The target is a GIY-YIG domain-containing protein from Paenibacillaceae. The site considered here is mostly helical, with nonpolar and charged side chains and some adjoining loops.

Target sequence: MNQSEGHLQSIVNIYLSRIANLNVKHESYLIRTLREIKSEKQSWNHHPGIYYFVQNDVIKYVGKANLDTGLRRRIYNQIEAFGEVDRWDTVIKDDSVTCGMIVFPSDDWQWIATLELLLIEKLRPEYNKRLP

Starting design, a 77-residue minibinder: NSGRRKMTKEELEAKFRFVAETFKELSKDYTPEEKKEGEENMKKLLAKQYEKHPEDDLNEEDLNELLDMFEEIVDSQ

In silico complex, binder last:
């Protein structure tokens, strides 16, 4: 199973190439940098989209944010999560981990949910449980 | 999820068809076993997502028809 960030980007490129007139923005931050950002002025904060965590070039988790929540709230919930369940803290406490983002324009929840499903199925990230 | 705007049956059908065709393309290099497993996983995930958004204009029979269409597309040549 190829779980690299490069493979994720290849899947995303294939997916997006099949959608006319959809323009997304790609962002990537070290988790440490995200924790230091206090303002809510970044362009992605209130946009829906896909986020994913990369540790040592392995996709560890893929998630999505809808328009009601936005990428900032979803991502910060993940990096501020507490508890020792399945060793998630080994990812979010690693200063070298990045959070990548695929920032969608508004009102595309079906496209976003579909991309998340395709990524989870193709990459089988360790911290995404296999859905029934 | 954000589903603030109610999707019509036709819009959901188009999305399911798009997903099936995309998965078919992405799974071209799968072994038959990998493709069968991936297809079942995708159907389960699509059904689960729809359960979370019952406000869309589909009943259970319509969902099953969409899942059957997904399978038909993925299994076609």

All structures and outcomes described here are computed predictions, and none has been measured experimentally. Each variant makes a swap in the running best and is compared with it.

Lys15His changes the first helix of the starting binder, which cannot be placed on the target reliably enough to assign the lysine any contacts. If this swap is applied, binding is predicted to go up. The histidine rests against target Gln110 and hydrogen-bonds to its backbone and to target Thr114. A compact polar ring may help settle the helix here. The variant becomes the running best.

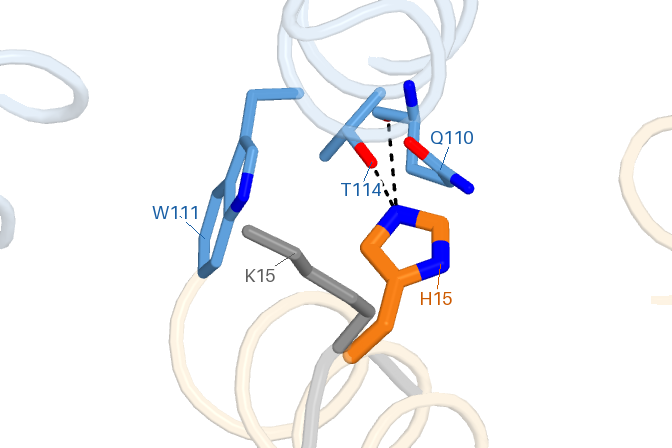
Lys15His near target Gln110, Trp111 and Thr114, with the old side chain gray, the new one orange and target residues blue. The close-ups each come from a single predicted structure, whose polar contacts are dashed; the description keeps to bonds found in a majority of the models.

Leu26Ile alters a first-helix residue that lies against target Ile11, Ile14 and Leu118 and makes a backbone hydrogen bond to target Lys122. With this swap, the binder is predicted to bind more tightly. Isoleucine keeps that bond and packs against Leu118 and Lys122, while binder His15, Thr22 and Glu25 gain packing contacts and some other contacts lapse. The different branching may seat the helix better. The swap is carried forward.

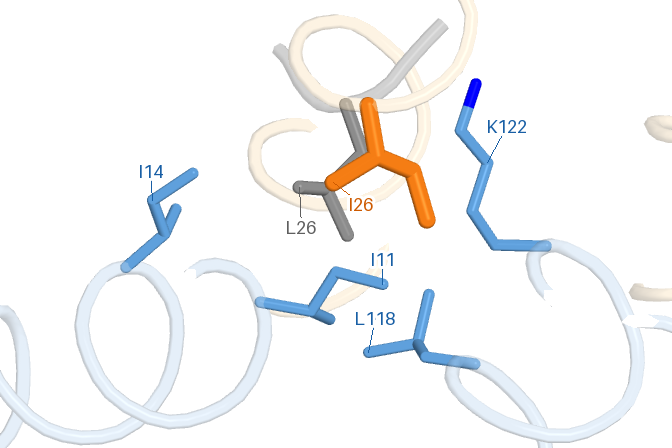
Leu26Ile with target Ile11, Ile14, Leu118 and Lys122.

His15Ser replaces the ring that now touches target Gln110, Trp111 and Thr114 and hydrogen-bonds within that patch. Placed in the running best, it shifts predicted binding sharply downward. Serine only grazes Gln110 and is probably too short to bridge the patch. Histidine stays.

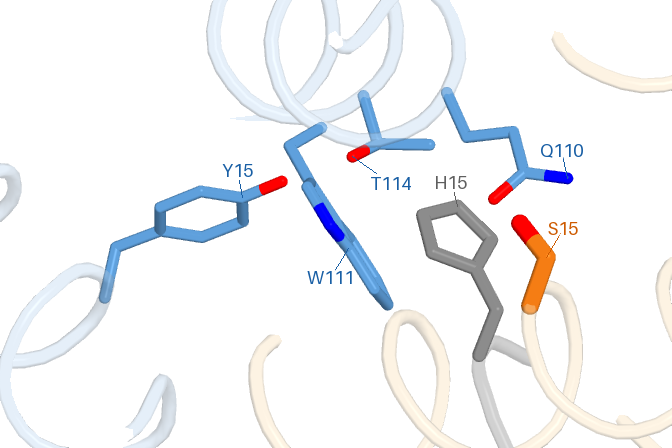
His15Ser with target Tyr15, Gln110, Trp111 and Thr114.

Asp29Trp changes a binder loop residue that forms a salt bridge with target Lys122. Modelled target engagement is greatly reduced relative to the running best. Tryptophan finds no lasting partner, and binder Glu25 also loses its salt bridge to target Arg18. Aromatic bulk seems a poor substitute for the charge pair, and the swap is dropped.

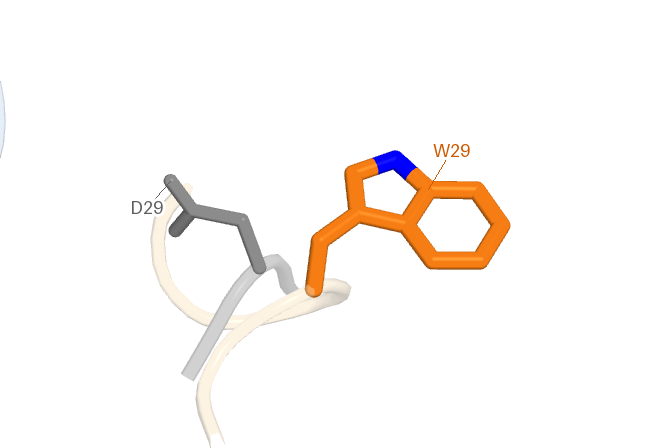
Asp29Trp, with the old binder overlaid on the new pose and no target residue near enough to draw.

Leu46Phe enlarges a second-helix residue in marginal contact with target Thr114 and Leu117. When it is applied, binding is expected to weaken considerably. Phenylalanine makes no stable target contact, and binder Tyr30 and Met42 both lose touch with target Glu121. The larger ring may disturb how the helices sit. Leucine is retained.

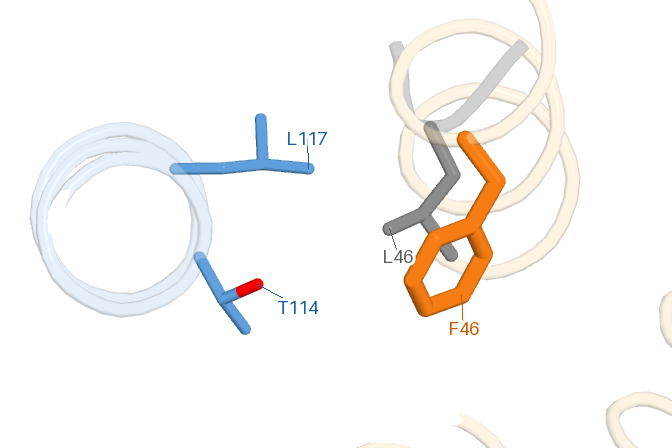
Leu46Phe with target Thr114 and Leu117.

Met7Gln changes a binder loop residue resting on target Gln110 and Trp111. With this swap, the binder's predicted grip is much worse. Glutamine hydrogen-bonds to Gln110 but gives up the packing, which suggests that methionine's nonpolar surface is worth more here than a polar bond. The swap is not kept.

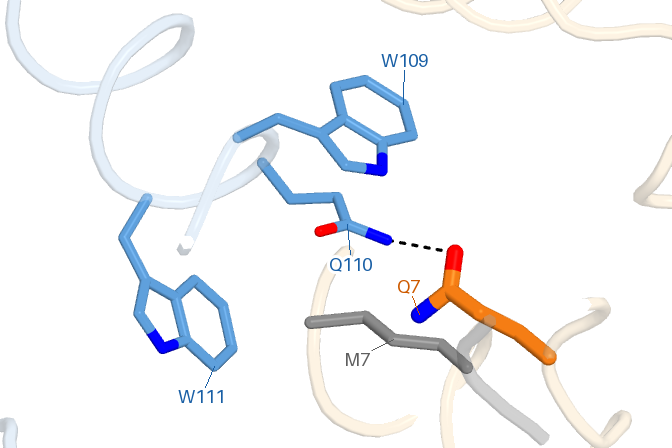
Met7Gln with target Trp109, Gln110 and Trp111.

Tyr30Phe removes the hydroxyl from a binder loop residue that hydrogen-bonds to target Glu121 and leans on target Lys122. If it is applied, computed binding falls steeply. The ring still meets Lys122, but the bond is gone, as is the packing of binder Phe23 and Met42 against Glu121. The hydroxyl probably helps organize this region, and tyrosine stays.

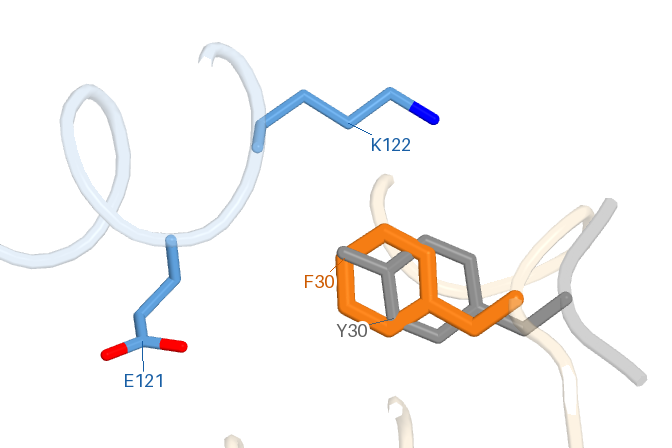
Tyr30Phe with target Glu121 and Lys122.

His15Val puts a branched nonpolar side chain where histidine engages target Gln110, Trp111 and Thr114. With it, the binder is predicted to bind less tightly. Valine packs against Gln110 and Trp111 but loses Thr114 and the hydrogen bonding. The retained packing may explain why it costs less than serine. The running best is unchanged.

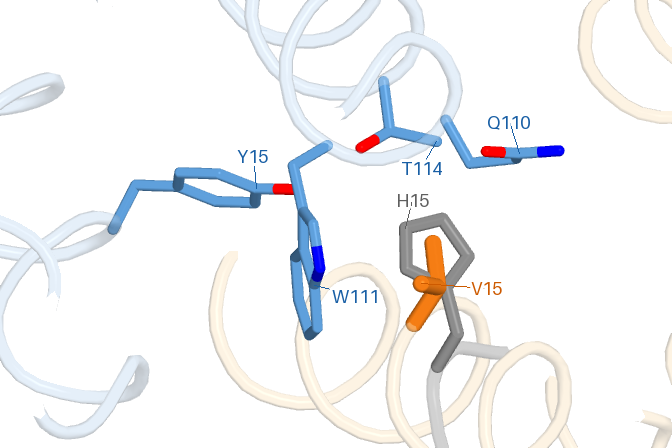
His15Val with target Tyr15, Gln110, Trp111 and Thr114.

Met42Ile alters a second-helix residue spanning target Leu117, Leu118 and Glu121. Placed in the running best, it shifts modelled binding unfavorably. Isoleucine reaches only Leu117, and new contacts elsewhere do not compensate. Methionine's length and flexibility seem to suit this surface, so it remains.

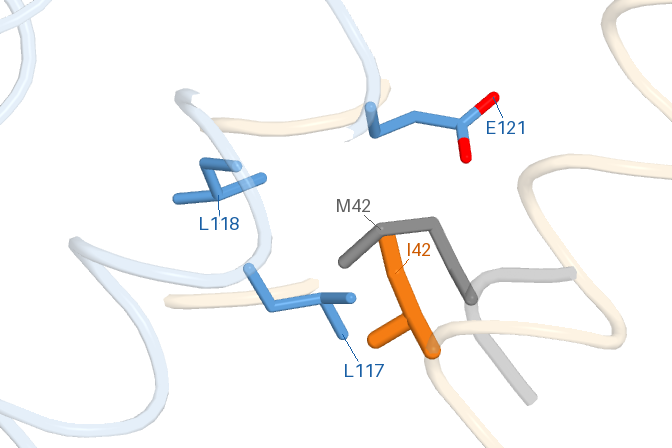
Met42Ile with target Leu117, Leu118 and Glu121.

Asn1Tyr changes the binder's first residue, which just brushes target Asp68. Predicted engagement is comparable to that of the running best. Tyrosine makes the same faint contact, probably because the chain end is peripheral to the interface. The swap is not adopted.

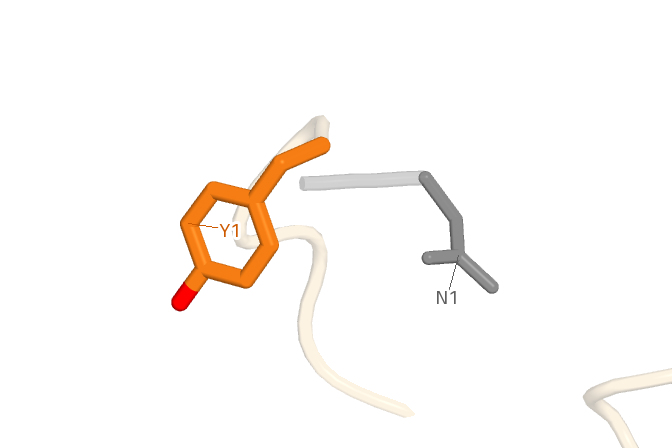
Asn1Tyr, with the old binder overlaid on the new pose and no target residue near enough to draw.

Ile26Asp introduces a carboxylate where the binder packs against target Leu118 and Lys122. When it is applied, binding is expected to weaken greatly. The variant has no reliable placement, so its contacts cannot be assigned. Burying a charge against Leu118 is plausibly costly despite the nearby lysine. Isoleucine stays.

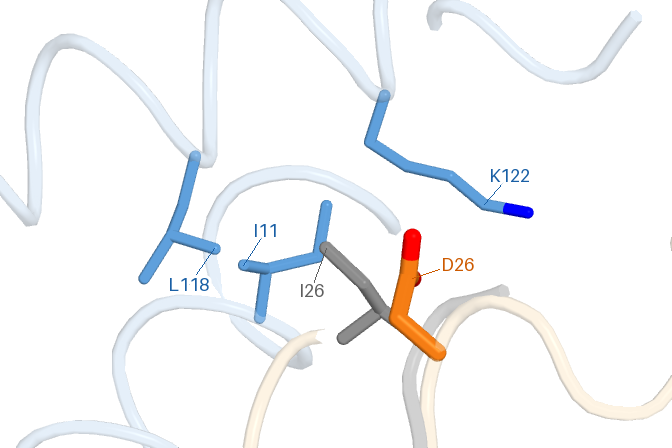
Ile26Asp overlaid on the earlier design's pose, with target Ile11, Leu118 and Lys122.

Glu21Asp shortens a first-helix side chain that only skims target Arg18. With this swap, the predicted grip is about the same. Aspartate also skims Arg18, while contacts elsewhere are both gained and lost. Side-chain length seems to matter little for so loose a contact, and glutamate is retained.

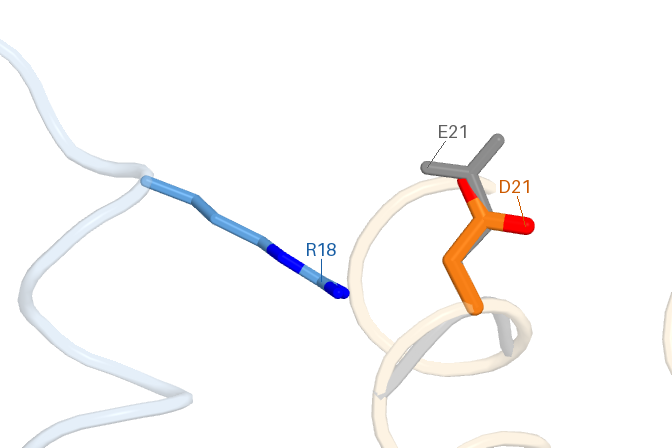
Glu21Asp with target Arg18.

His15Gly removes the binder side chain that lies across target Gln110, Trp111 and Thr114. If it is applied, predicted binding drops sharply, and no dependable bound arrangement emerges. Glycine offers neither side-chain packing nor side-chain hydrogen bonds, and may also loosen the helix. Taken with serine and valine, this suggests that the position benefits from both interactions. Histidine is kept.

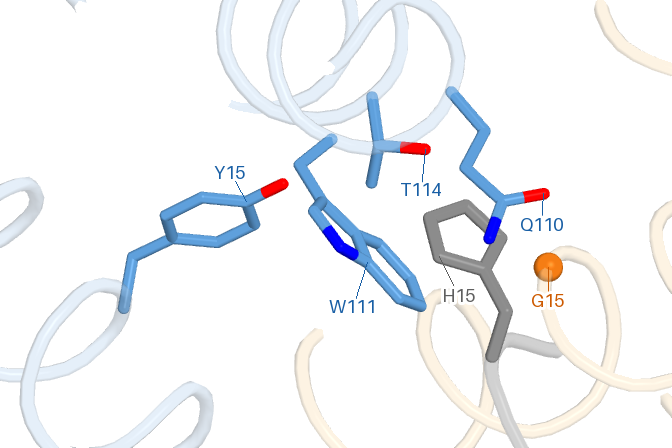
His15Gly with target Tyr15, Gln110, Trp111 and Thr114.

Arg5Phe replaces a binder loop residue in slight contact with target Gln110. With it, the binder is modelled as binding about as tightly. The new residue makes a backbone hydrogen bond to target Trp109, an interaction that needs no aromatic ring, which may be why the ring adds little. Arginine remains.

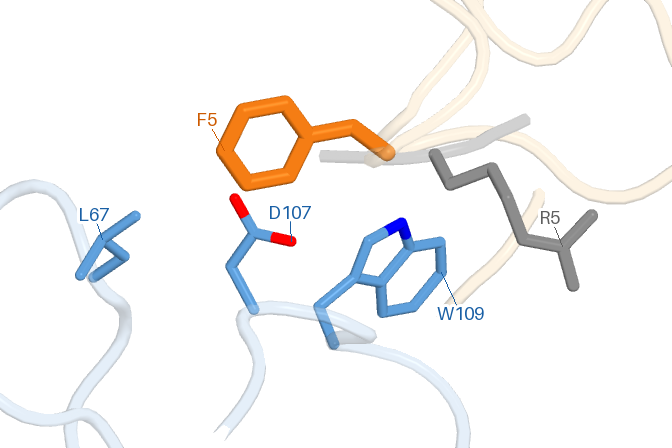
Arg5Phe with target Leu67, Asp107 and Trp109.

Gln49Glu adds a negative charge to a second-helix residue lying against target Ala113. Placed in the running best, it shifts predicted binding favorably. Glutamate keeps that packing and forms a salt bridge with target Lys64, while binder Asn41 gains a hydrogen bond to target Glu121 and binder Leu46 settles against target Leu117. These gains apparently outweigh any repulsion from nearby target Glu116. The variant becomes the running best.

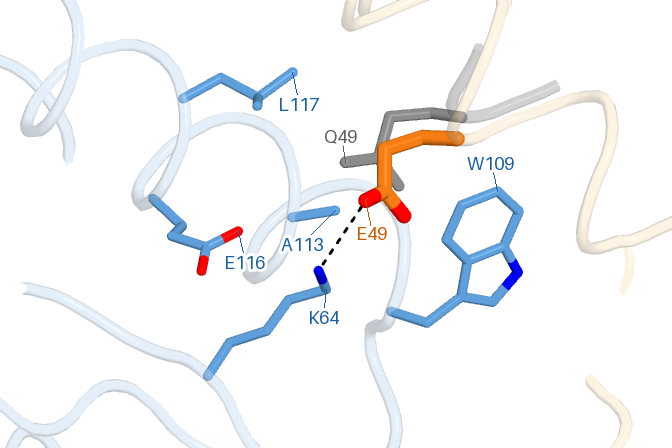
Gln49Glu with target Lys64, Trp109, Ala113, Glu116 and Leu117.

Tyr30Met replaces the binder tyrosine that bonds to target Glu121 and rests on target Lys122. Computed engagement is far below that of the running best. Methionine touches both residues without forming the hydrogen bond. Since phenylalanine also keeps packing yet fares poorly, the hydroxyl is the likely missing feature. The swap is discarded.

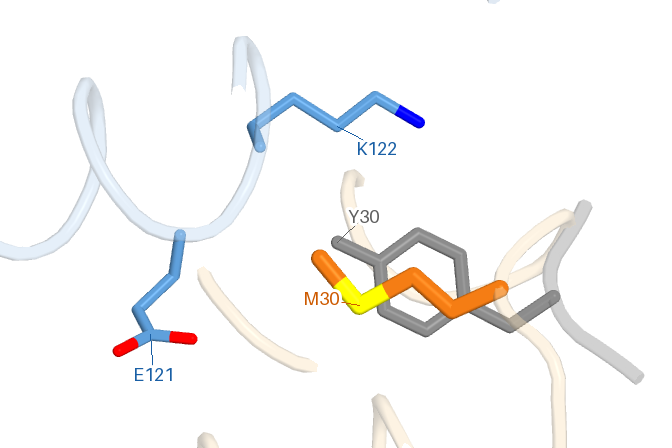
Tyr30Met with target Glu121 and Lys122.

Asp56Gln lengthens and neutralizes a binder loop residue that contacts target Trp109. When it is applied, binding is expected to strengthen. Glutamine stays against Trp109 and adds a hydrogen bond to target Gln110, probably helped by its longer reach. Binder Arg5 also gains a salt bridge to target Asp108 and backbone hydrogen bonds to Trp109 and Gln110, so part of the benefit may be indirect. The swap is carried forward.

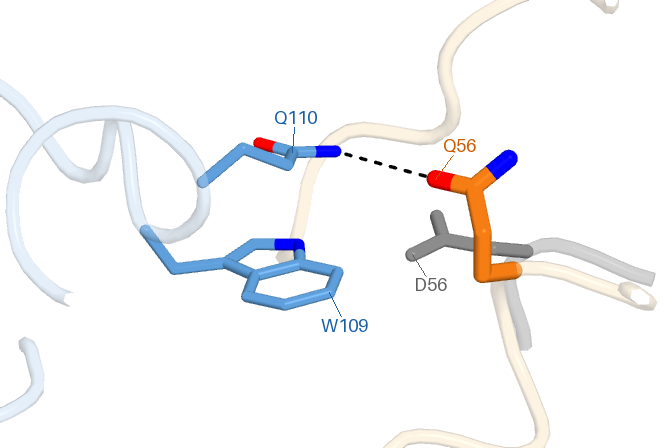
Asp56Gln with target Trp109 and Gln110.

Met69Leu changes a third-helix residue with no persistent target contact. With it, the binder's modelled grip is essentially unchanged. Leucine likewise stays off the target, consistent with a conservative change outside the interface. It is not adopted.

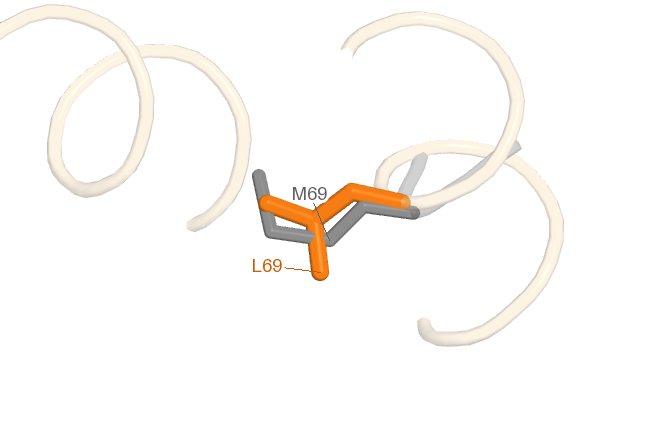
Met69Leu, with no target residue near enough to draw.

Glu37Gln neutralizes a second-helix residue that lightly touches target Arg124. If it is applied, predicted binding stays about flat. Glutamine has no regular target partner, suggesting that the original contact contributes little. The running best stands.

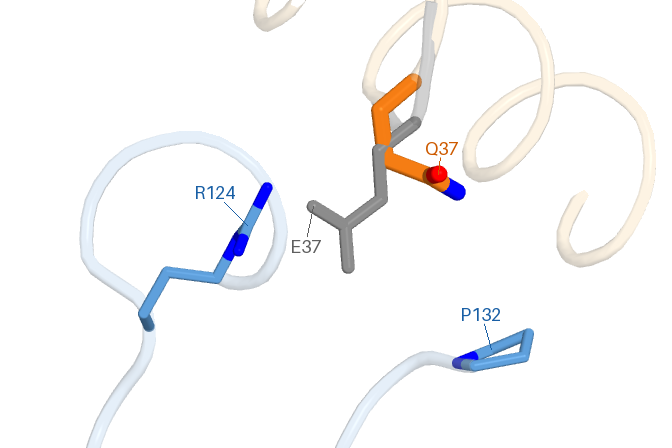
Glu37Gln with target Arg124 and Pro132.

The best design overall carries Lys15His + Leu26Ile + Gln49Glu + Asp56Gln. It is predicted to bind far better than the starting design, and its interface is modelled with confidence.

Final sequence: NSGRRKMTKEELEAHFRFVAETFKEISKDYTPEEKKEGEENMKKLLAKEYEKHPEQDLNEEDLNELLDMFEEIVDSQ

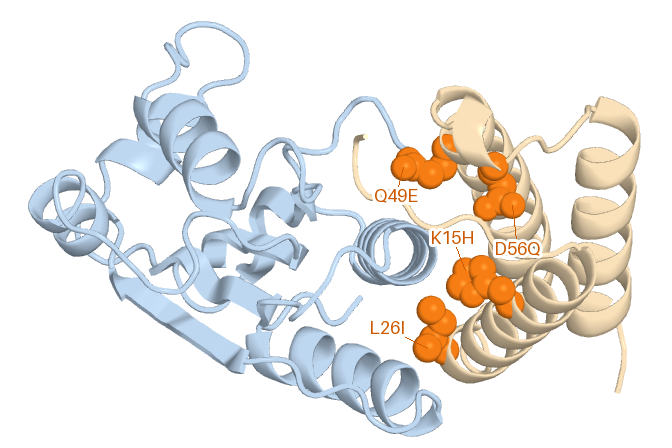
The whole final complex, with the target pale blue, the binder pale orange and side chains that differ from the start as orange spheres.

The predictions favor a binder that covers the target's nonpolar helical surface and places specific polar partners around it. On the binder's first helix, position 15 does best with histidine, which combines packing and hydrogen bonding in the patch formed by target Gln110, Trp111 and Thr114. Position 26 favors nonpolar isoleucine against target Leu118 and Lys122. Long, flexible methionines suit binder position 7, against target Gln110 and Trp111, and position 42, across target Leu117, Leu118 and Glu121. Binder Phe18, Phe23, Leu45 and Tyr50 add further packing, although no swap tests them.

Among the polar contacts, the predictions favor tyrosine at binder position 30, with its hydroxyl directed to target Glu121, and acidic side chains at positions 29 and 49, paired with target Lys122 and Lys64 respectively. At position 56 they favor a neutral amide that reaches target Gln110. The swaps tried at binder positions 1, 5, 21, 37 and 69 make little difference. For predicted binding, the changes to avoid are small or purely nonpolar residues at 15, aspartate at 26, loss of the hydroxyl at 30, bulky aromatics at 29 or 46, a polar amide at 7 and a shorter, branched side chain at 42.